# Substitutions in a nanobody against an Entamoeba Myb-like protein

How does a binder cover greasy helical side chains while satisfying an acidic loop right beside them? Burying the first is favorable, but taking water from the second costs energy unless new hydrogen bonds replace it. This site on a Myb-like domain-containing protein from Entamoeba poses both problems. All structures and binding outcomes here are computed predictions, not measurements.

Target sequence: MSAFTKWTTSELLVLFEAIQYCQRTNQDDWEYVSDLVKRTMSETGMTMNEKYNKYGCASQYNEFEIQYRELATDKSIVDFAVNFLREKRVAELEKEIREREAHINELKSHLA

Starting nanobody: QGQLVESGGGLVQPGGSLRLSCADAGDEIIFRLMAWYRQAPGKERELVARISALGTLTYADFVKGRFTISRDNAKSTLYLQMNSLKPEDTAMYYCARIKKSGSYDESNLYWGQGTRVTVSA

Predicted starting complex, target first:
Amino acid sequence: MSAFTKWTTSELLVLFEAIQYCQRTNQDDWEYVSDLVKRTMSETGMTMNEKYNKYGCASQYNEFEIQYRELATDKSIVDFAVNFLREKRVAELEKEIREREAHINELKSHLA
Amino acid sequence: QGQLVESGGGLVQPGGSLRLSCADAGDEIIFRLMAWYRQAPGKERELVARISALGTLTYADFVKGRFTISRDNAKSTLYLQMNSLKPEDTAMYYCARIKKSGSYDESNLYWGQGTRVTVSA
Repeated sequence: MSAFTKWTTSELLVLFEAIQYCQRTNQDDWEYVSDLVKRTMSETGMTMNEKYNKYGCASQYNEFEIQYRELATDKSIVDFAVNFLREKRVAELEKEIREREAHINELKSHLA
Repeated sequence: QGQLVESGGGLVQPGGSLRLSCADAGDEIIFRLMAWYRQAPGKERELVARISALGTLTYADFVKGRFTISRDNAKSTLYLQMNSLKPEDTAMYYCARIKKSGSYDESNLYWGQGTRVTVSA
């Protein structure tokens, strides 16, 4: 897809977890991050996208860092990002569950 | 690919501040481990600060709290903000970039020409 395709919360979480893993395992290189992101997307059945190359990964890191630097304060921006995105993803899933429960209840109300 | 070019050094009084800059014509600064080293007259070159490709920061013990390494990806520029300068910070300061992943040995670094910092009353 085009370079303007936004990364979803799930994609960003995969990215920042990959960055965190590579930092902690001394695989501190954008090529390793990109490889891990691509493997994760492939394993979960996602369509491969050029945005997952090292340039796309580094660009998303930079955009996040610029946007959230002041909120991260003394914390590592990567550790902040993983926590922030996990919380955001949980909130998204909780909202979807509530919406699905409401829909199921509506369907049940039509059963005799 | 350019060479690494440091700037921002100079003469400053104790307690003063300087911001060192390091530029490279290529985009390698934004993808690579970068570091600041210093060498005082008659001493071995020593690490001051390091920022990894993925943004992990490391500071020498003598720096703790006074210097900040950072990178501006839009300008492809590495910085060292030096606050609360002391006479013992007097040295030639060098920008360095890793040649290849996996090693921090000085033989695995590209070096700039250096910028002089002098801290004296």

Numbering runs sequentially along each chain, not by an antibody scheme. At the start, binder Phe31 in CDR1 rests against target Trp30, Tyr55 and Ala58. In CDR2, Leu54 nestles among target Cys22, Gln23, Asp28, Trp30 and Val33, flanked by hydrogen bonds from binder Ser52, Ala53 and Thr56. Framework Asn73 touches target Asn62. Each step modifies the best design so far, the incumbent.

## L54H and S101H

Does L54H with S101H improve predicted binding? No, it is a large regression. Binder Leu54 occupies a partly hydrophobic patch, whereas Ser101 only grazes target Asp29. The variant cannot be placed reliably. A polar ring may suit the leucine's patch poorly, but the two substitutions are not separated.

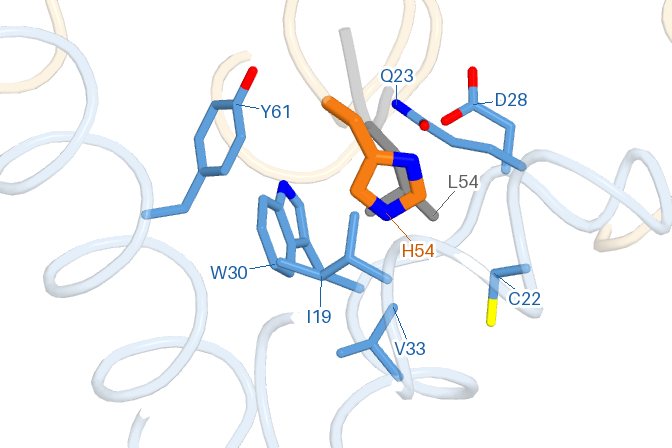
L54H near target Cys22, Gln23 and Trp30, with the old side chain gray, the new one orange and target residues blue. Dashes in these pictures mark polar contacts in a single prediction; the description keeps to bonds found in a majority of the models.

## A53Y, L54F and T56L

Is modelled binding better after A53Y, L54F and T56L, or not? It is far worse. The original residues hydrogen-bond to target Gln23, Asp28 and Trp30, and no dependable complex emerges with their replacements. Three larger side chains may crowd this closely fitted stretch of CDR2.

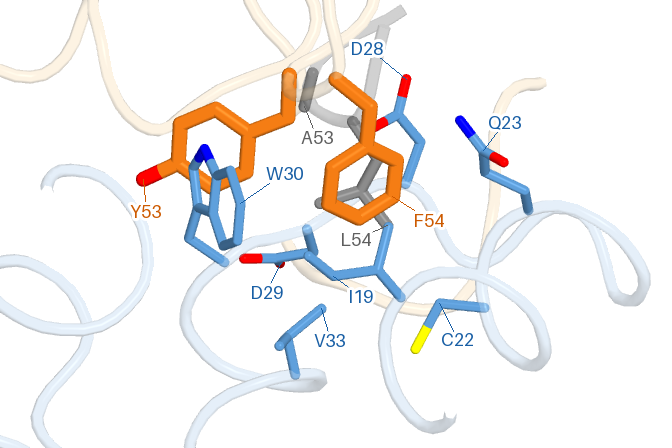
L54F and A53Y beside target Gln23, Asp28 and Trp30.

## A53S

Is binding lost with A53S? Yes, predicted binding declines. Binder Ala53 lies against target Asp28 and bonds through its backbone to Asp28 and Trp30. Serine adds only a hydroxyl, which may be costly to bury, though the variant's placement is too uncertain to tell.

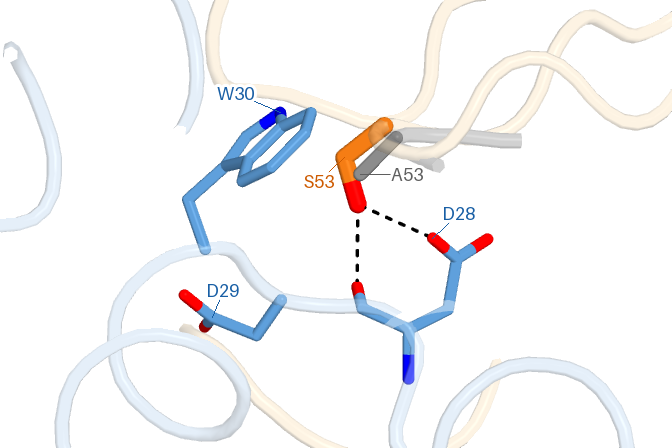
A53S beside target Asp28, Asp29 and Trp30.

## L54R

Where does L54R land relative to the incumbent? Far below it in predicted binding, with no reliable binding mode. Binder Leu54 offers compact hydrocarbon to target Cys22, Trp30 and Val33, and arginine is probably too long and too charged for that space.

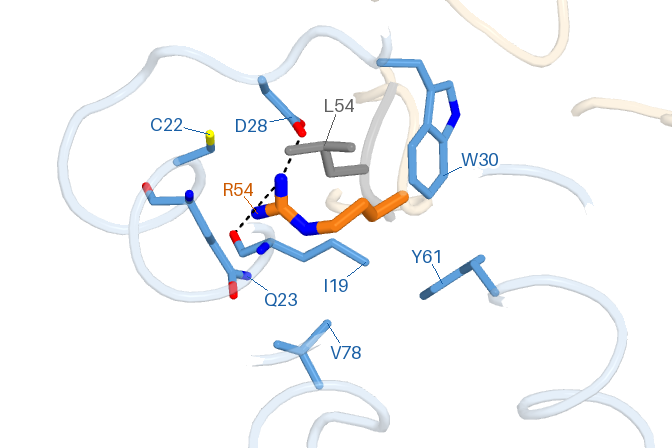
L54R among target Cys22, Gln23, Asp28 and Trp30.

## S52E and A53Y

What do S52E and A53Y do to binding? They weaken it sharply in the prediction. Binder Ser52 hydrogen-bonds to target Asp28, which glutamate could repel, while tyrosine may not fit where alanine does. Without a trustworthy complex, either explanation remains possible.

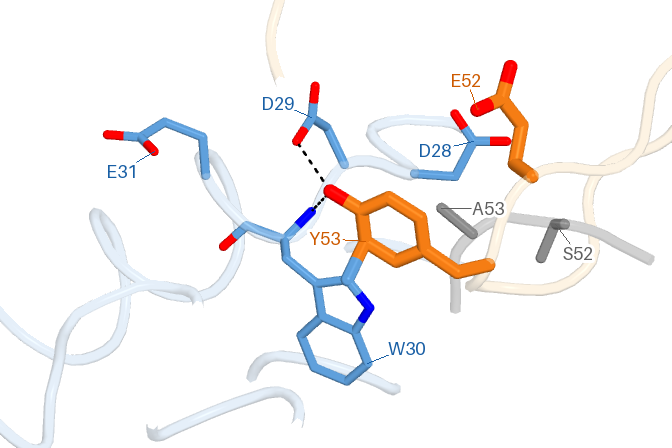
A53Y and S52E near target Asp28, Asp29, Trp30 and Glu31.

## R32Y, G102S and Y104T

Do R32Y, G102S and Y104T improve binding? Yes, the prediction improves, and all three carry forward. None of these positions, one in CDR1 and two in CDR3, steadily touches the target before or after this step. However, binder Ile30 gains packing against target Trp30, Ala58 and Tyr61. The loops may settle differently, but no single substitution can take the credit.

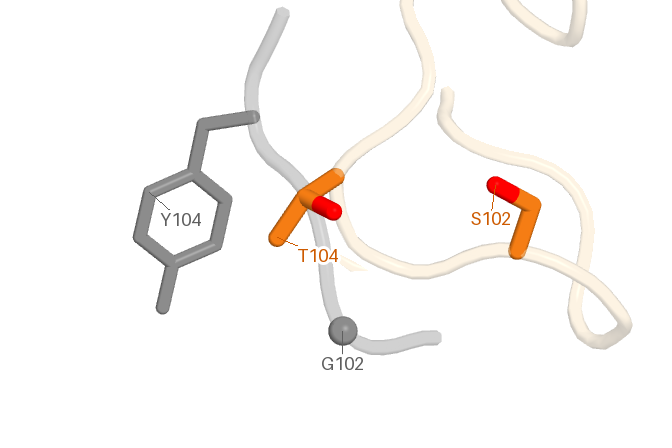
G102S and Y104T, with the old binder laid onto the new pose and no target residue close enough to draw.

## K100R

Is binding better after K100R? No, it is predicted to be much worse, and the variant finds no convincing placement. Binder Lys100 in CDR3 has no steady target contact, and arginine keeps its charge, so the contacts do not explain this result.

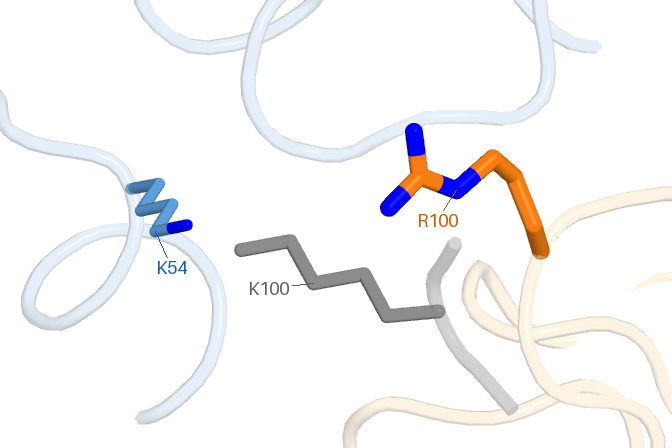
K100R near target Lys54, with the variant laid onto the earlier design's pose.

## L54W

Is binding lost with L54W? Yes, modelled binding falls steeply, and the complex becomes uncertain. Tryptophan is hydrophobic, but its double ring probably exceeds the room that binder Leu54 occupies between target Cys22, Trp30 and Val33.

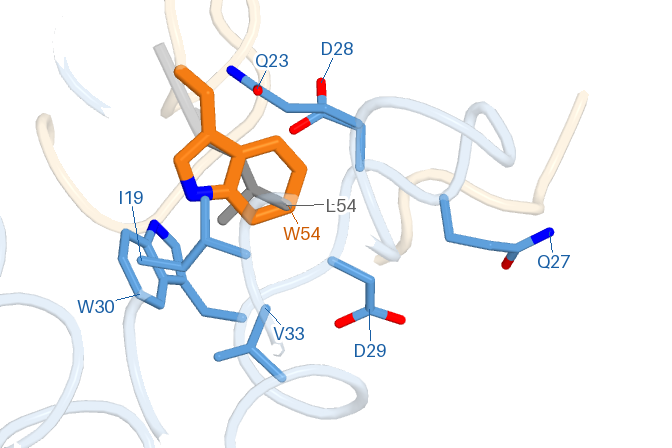
L54W among target Gln23, Asp28, Trp30 and Val33.

## A53S in the updated binder

Where does A53S land relative to the present incumbent? Below it in predicted binding. Binder Ser53 keeps alanine's backbone bonds and adds hydrogen bonds to target Asp28, including its backbone. Meanwhile, framework Asp72 loses its packing against target Ile66, and binder Asn73 loses a backbone hydrogen bond to target Asn62. The new bonds may not repay those losses or the cost of dehydrating a hydroxyl.

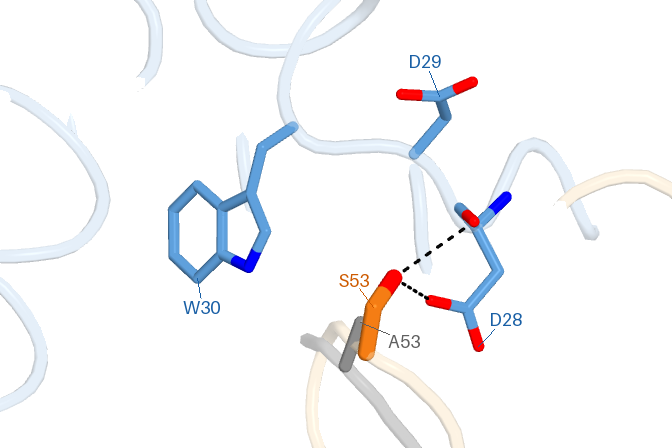
A53S alongside target Asp28, Asp29 and Trp30.

## I30V, F31V and A53K

What do I30V, F31V and A53K do to predicted binding? They weaken it greatly, leaving no credible arrangement. Binder Ile30 and Phe31 together cover target Trp30 and a helical face including Tyr55, Ala58 and Tyr61. Valines would probably cover less, and lysine may crowd CDR2, but their effects cannot be separated.

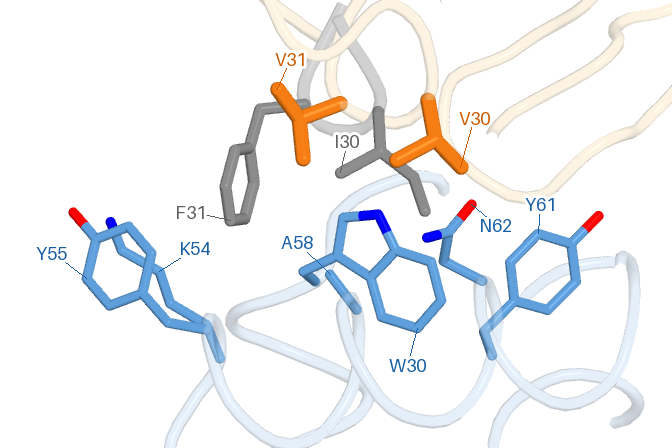
I30V and F31V facing target Trp30, Tyr55, Ala58 and Tyr61.

## I98S

Is I98S an improvement? Yes, computed binding improves, and this becomes the incumbent. Neither side chain at this CDR3 position steadily contacts the target. Binder Asn73 gains a hydrogen bond to target Asn62, while binder Ile30 and Asp72 lose packing against target Asn62 and Ile66, respectively. The salt bridge from binder Arg71 to target Glu65 also disappears. This exchange does not clearly explain the gain, which may come from loop shape.

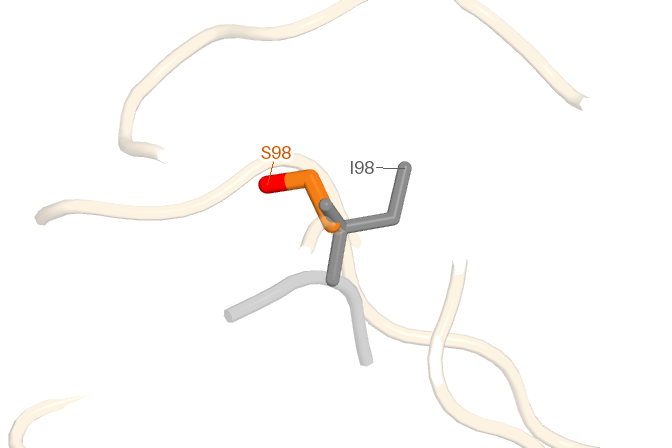
I98S, with no target residue close enough to draw.

## F31L, L54I and S102K

Is binding better after F31L, L54I and S102K? No, the prediction is far worse. Binder Leu31 keeps target Tyr55 but gives up Trp30, Lys54 and Ala58. Binder Ile54 still fills its patch but loses the backbone bond to target Asp28. Binder Ser102 by now hydrogen-bonds to that aspartate, whereas lysine merely brushes target Asp29. Binder Ser52 and Ala53 lose their bonds to the aspartate too, suggesting damage to both the polar and nonpolar contacts.

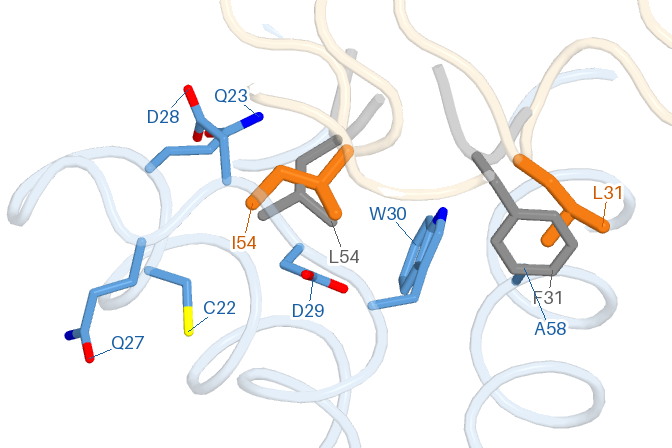
L54I and F31L near target Gln23, Asp28, Trp30 and Ala58.

## T56V and L109F

Is binding lost with T56V and L109F? No, predicted binding rises, and both are kept. Binder Val56 replaces threonine's hydroxyl with a methyl, trading a hydrogen bond to target Gln23 for packing against it. Position 109 in CDR3 makes no steady contact either way, but binder Ser101 gains a hydrogen bond to the backbone of target Asp28. Either substitution, or both, could be responsible.

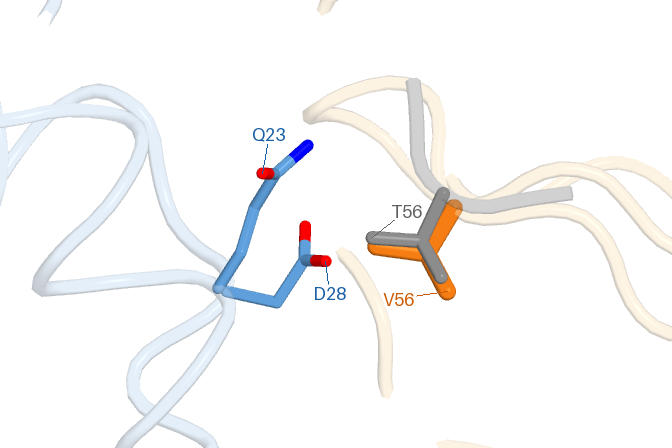
T56V beside target Gln23 and Asp28.

## F31Y

Where does F31Y land relative to the incumbent? Far below it in modelled binding. Binder Tyr31 retains target Tyr55 and Ala58 but loses Trp30 and Lys54, and binder Ile30 also stops packing against that tryptophan. The added hydroxyl probably displaces the ring. A new contact between binder Asn73 and target Asn62 does not compensate.

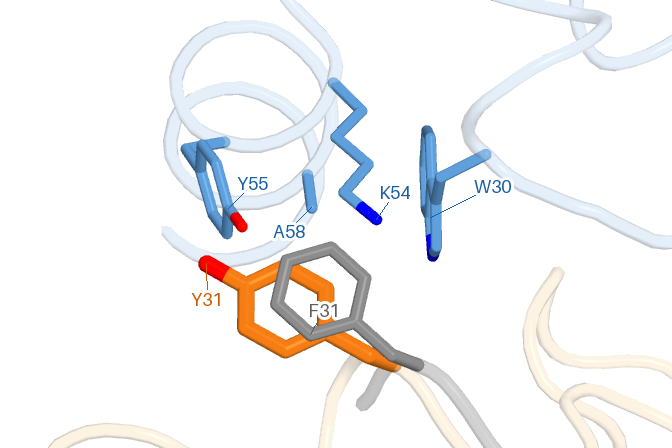
F31Y facing target Trp30, Lys54, Tyr55 and Ala58.

## I30D, L54T and S101G

Do I30D, L54T and S101G improve predicted binding? No, they bring a major regression. Binder Asp30 keeps the backbone bond to target Trp30 but loses isoleucine's packing. Binder Thr54 adds hydrogen bonds to target Gln23, Asp28 and Tyr61 while leaving Cys22 and Val33. Binder Gly101 lacks serine's bond to target Asp28. The extra polar contacts appear insufficient to offset these combined losses.

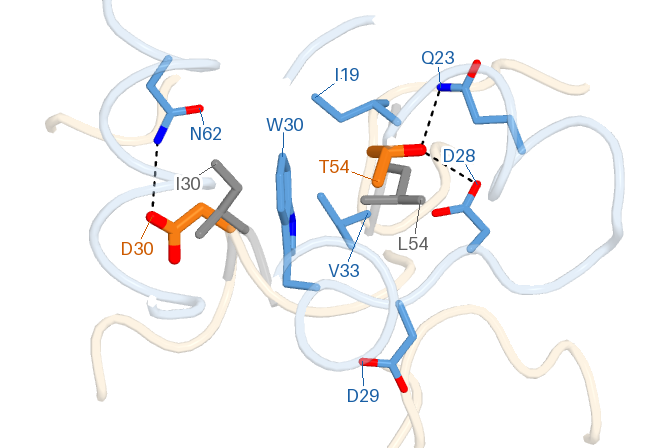
L54T and I30D near target Gln23, Asp28, Trp30 and Asn62.

## A53L

Is binding better after A53L, or not? It is predicted to be worse. Binder Leu53 keeps its backbone bonds and adds packing against target Asp29 and Trp30, and binder Arg71 regains its salt bridge. Yet binder Ser101 and Ser102 both release the backbone of target Asp28, suggesting that the added bulk disturbs CDR3's hold.

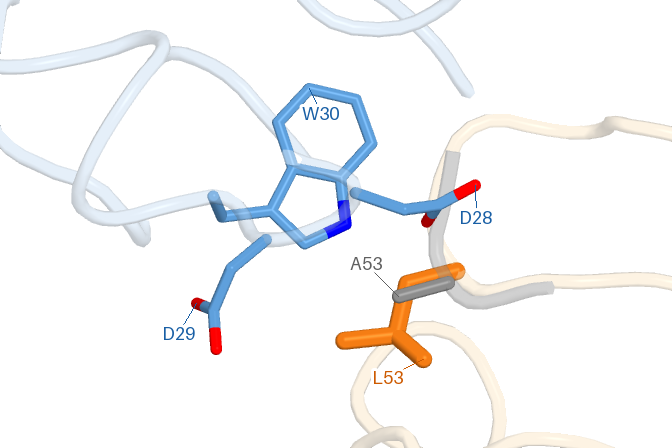
A53L beside target Asp28, Asp29 and Trp30.

## E28Y, A53L and L54Q

Is binding lost with E28Y, A53L and L54Q? Yes, computed binding drops heavily, with no well-defined complex. Binder Glu28 in CDR1 only skims target Tyr55. A53L is already unfavorable alone, and glutamine puts a polar amide in the leucine's patch, which may add to the damage.

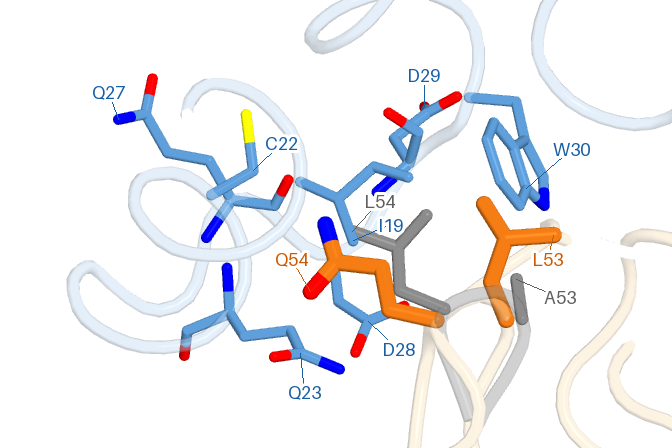
L54Q and A53L near target Gln23, Asp28 and Trp30, with the variant laid onto the earlier design's pose.

## What does this target want from a binder?

The best design carries R32Y, T56V, I98S, G102S, Y104T and L109F, and is predicted to bind far better than the start.

Final nanobody: QGQLVESGGGLVQPGGSLRLSCADAGDEIIFYLMAWYRQAPGKERELVARISALGVLTYADFVKGRFTISRDNAKSTLYLQMNSLKPEDTAMYYCARSKKSSSTDESNFYWGQGTRVTVSA

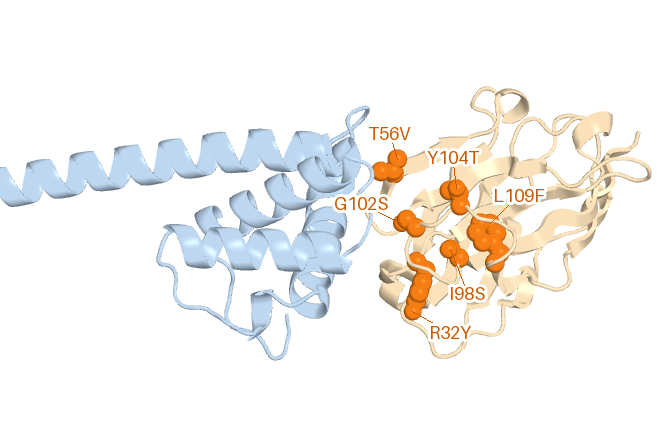
The final complex, with the target pale blue, the binder pale orange and side chains that differ from the start as orange spheres.

The predictions favor closely fitted nonpolar side chains around target Trp30: binder Ile30 and Phe31 toward target Ala58, and binder Leu54 toward target Cys22 and Val33. Even tyrosine is a poor replacement for Phe31, and every variant that replaces Leu54 fares far worse.

Around target Asp28, they favor small binder residues: Ala53 for its backbone bonds, and serines at 52, 101 and 102 as hydrogen-bond partners. At the edges, binder Val56 meets target Gln23 and binder Asn73 bonds to target Asn62.

They disfavor enlarging binder position 53, putting charge or bulk at 54, and trading central packing for extra hydrogen bonds. The predicted gains come from leaving that center intact while changing its rim and loop positions with no steady target contact at the time.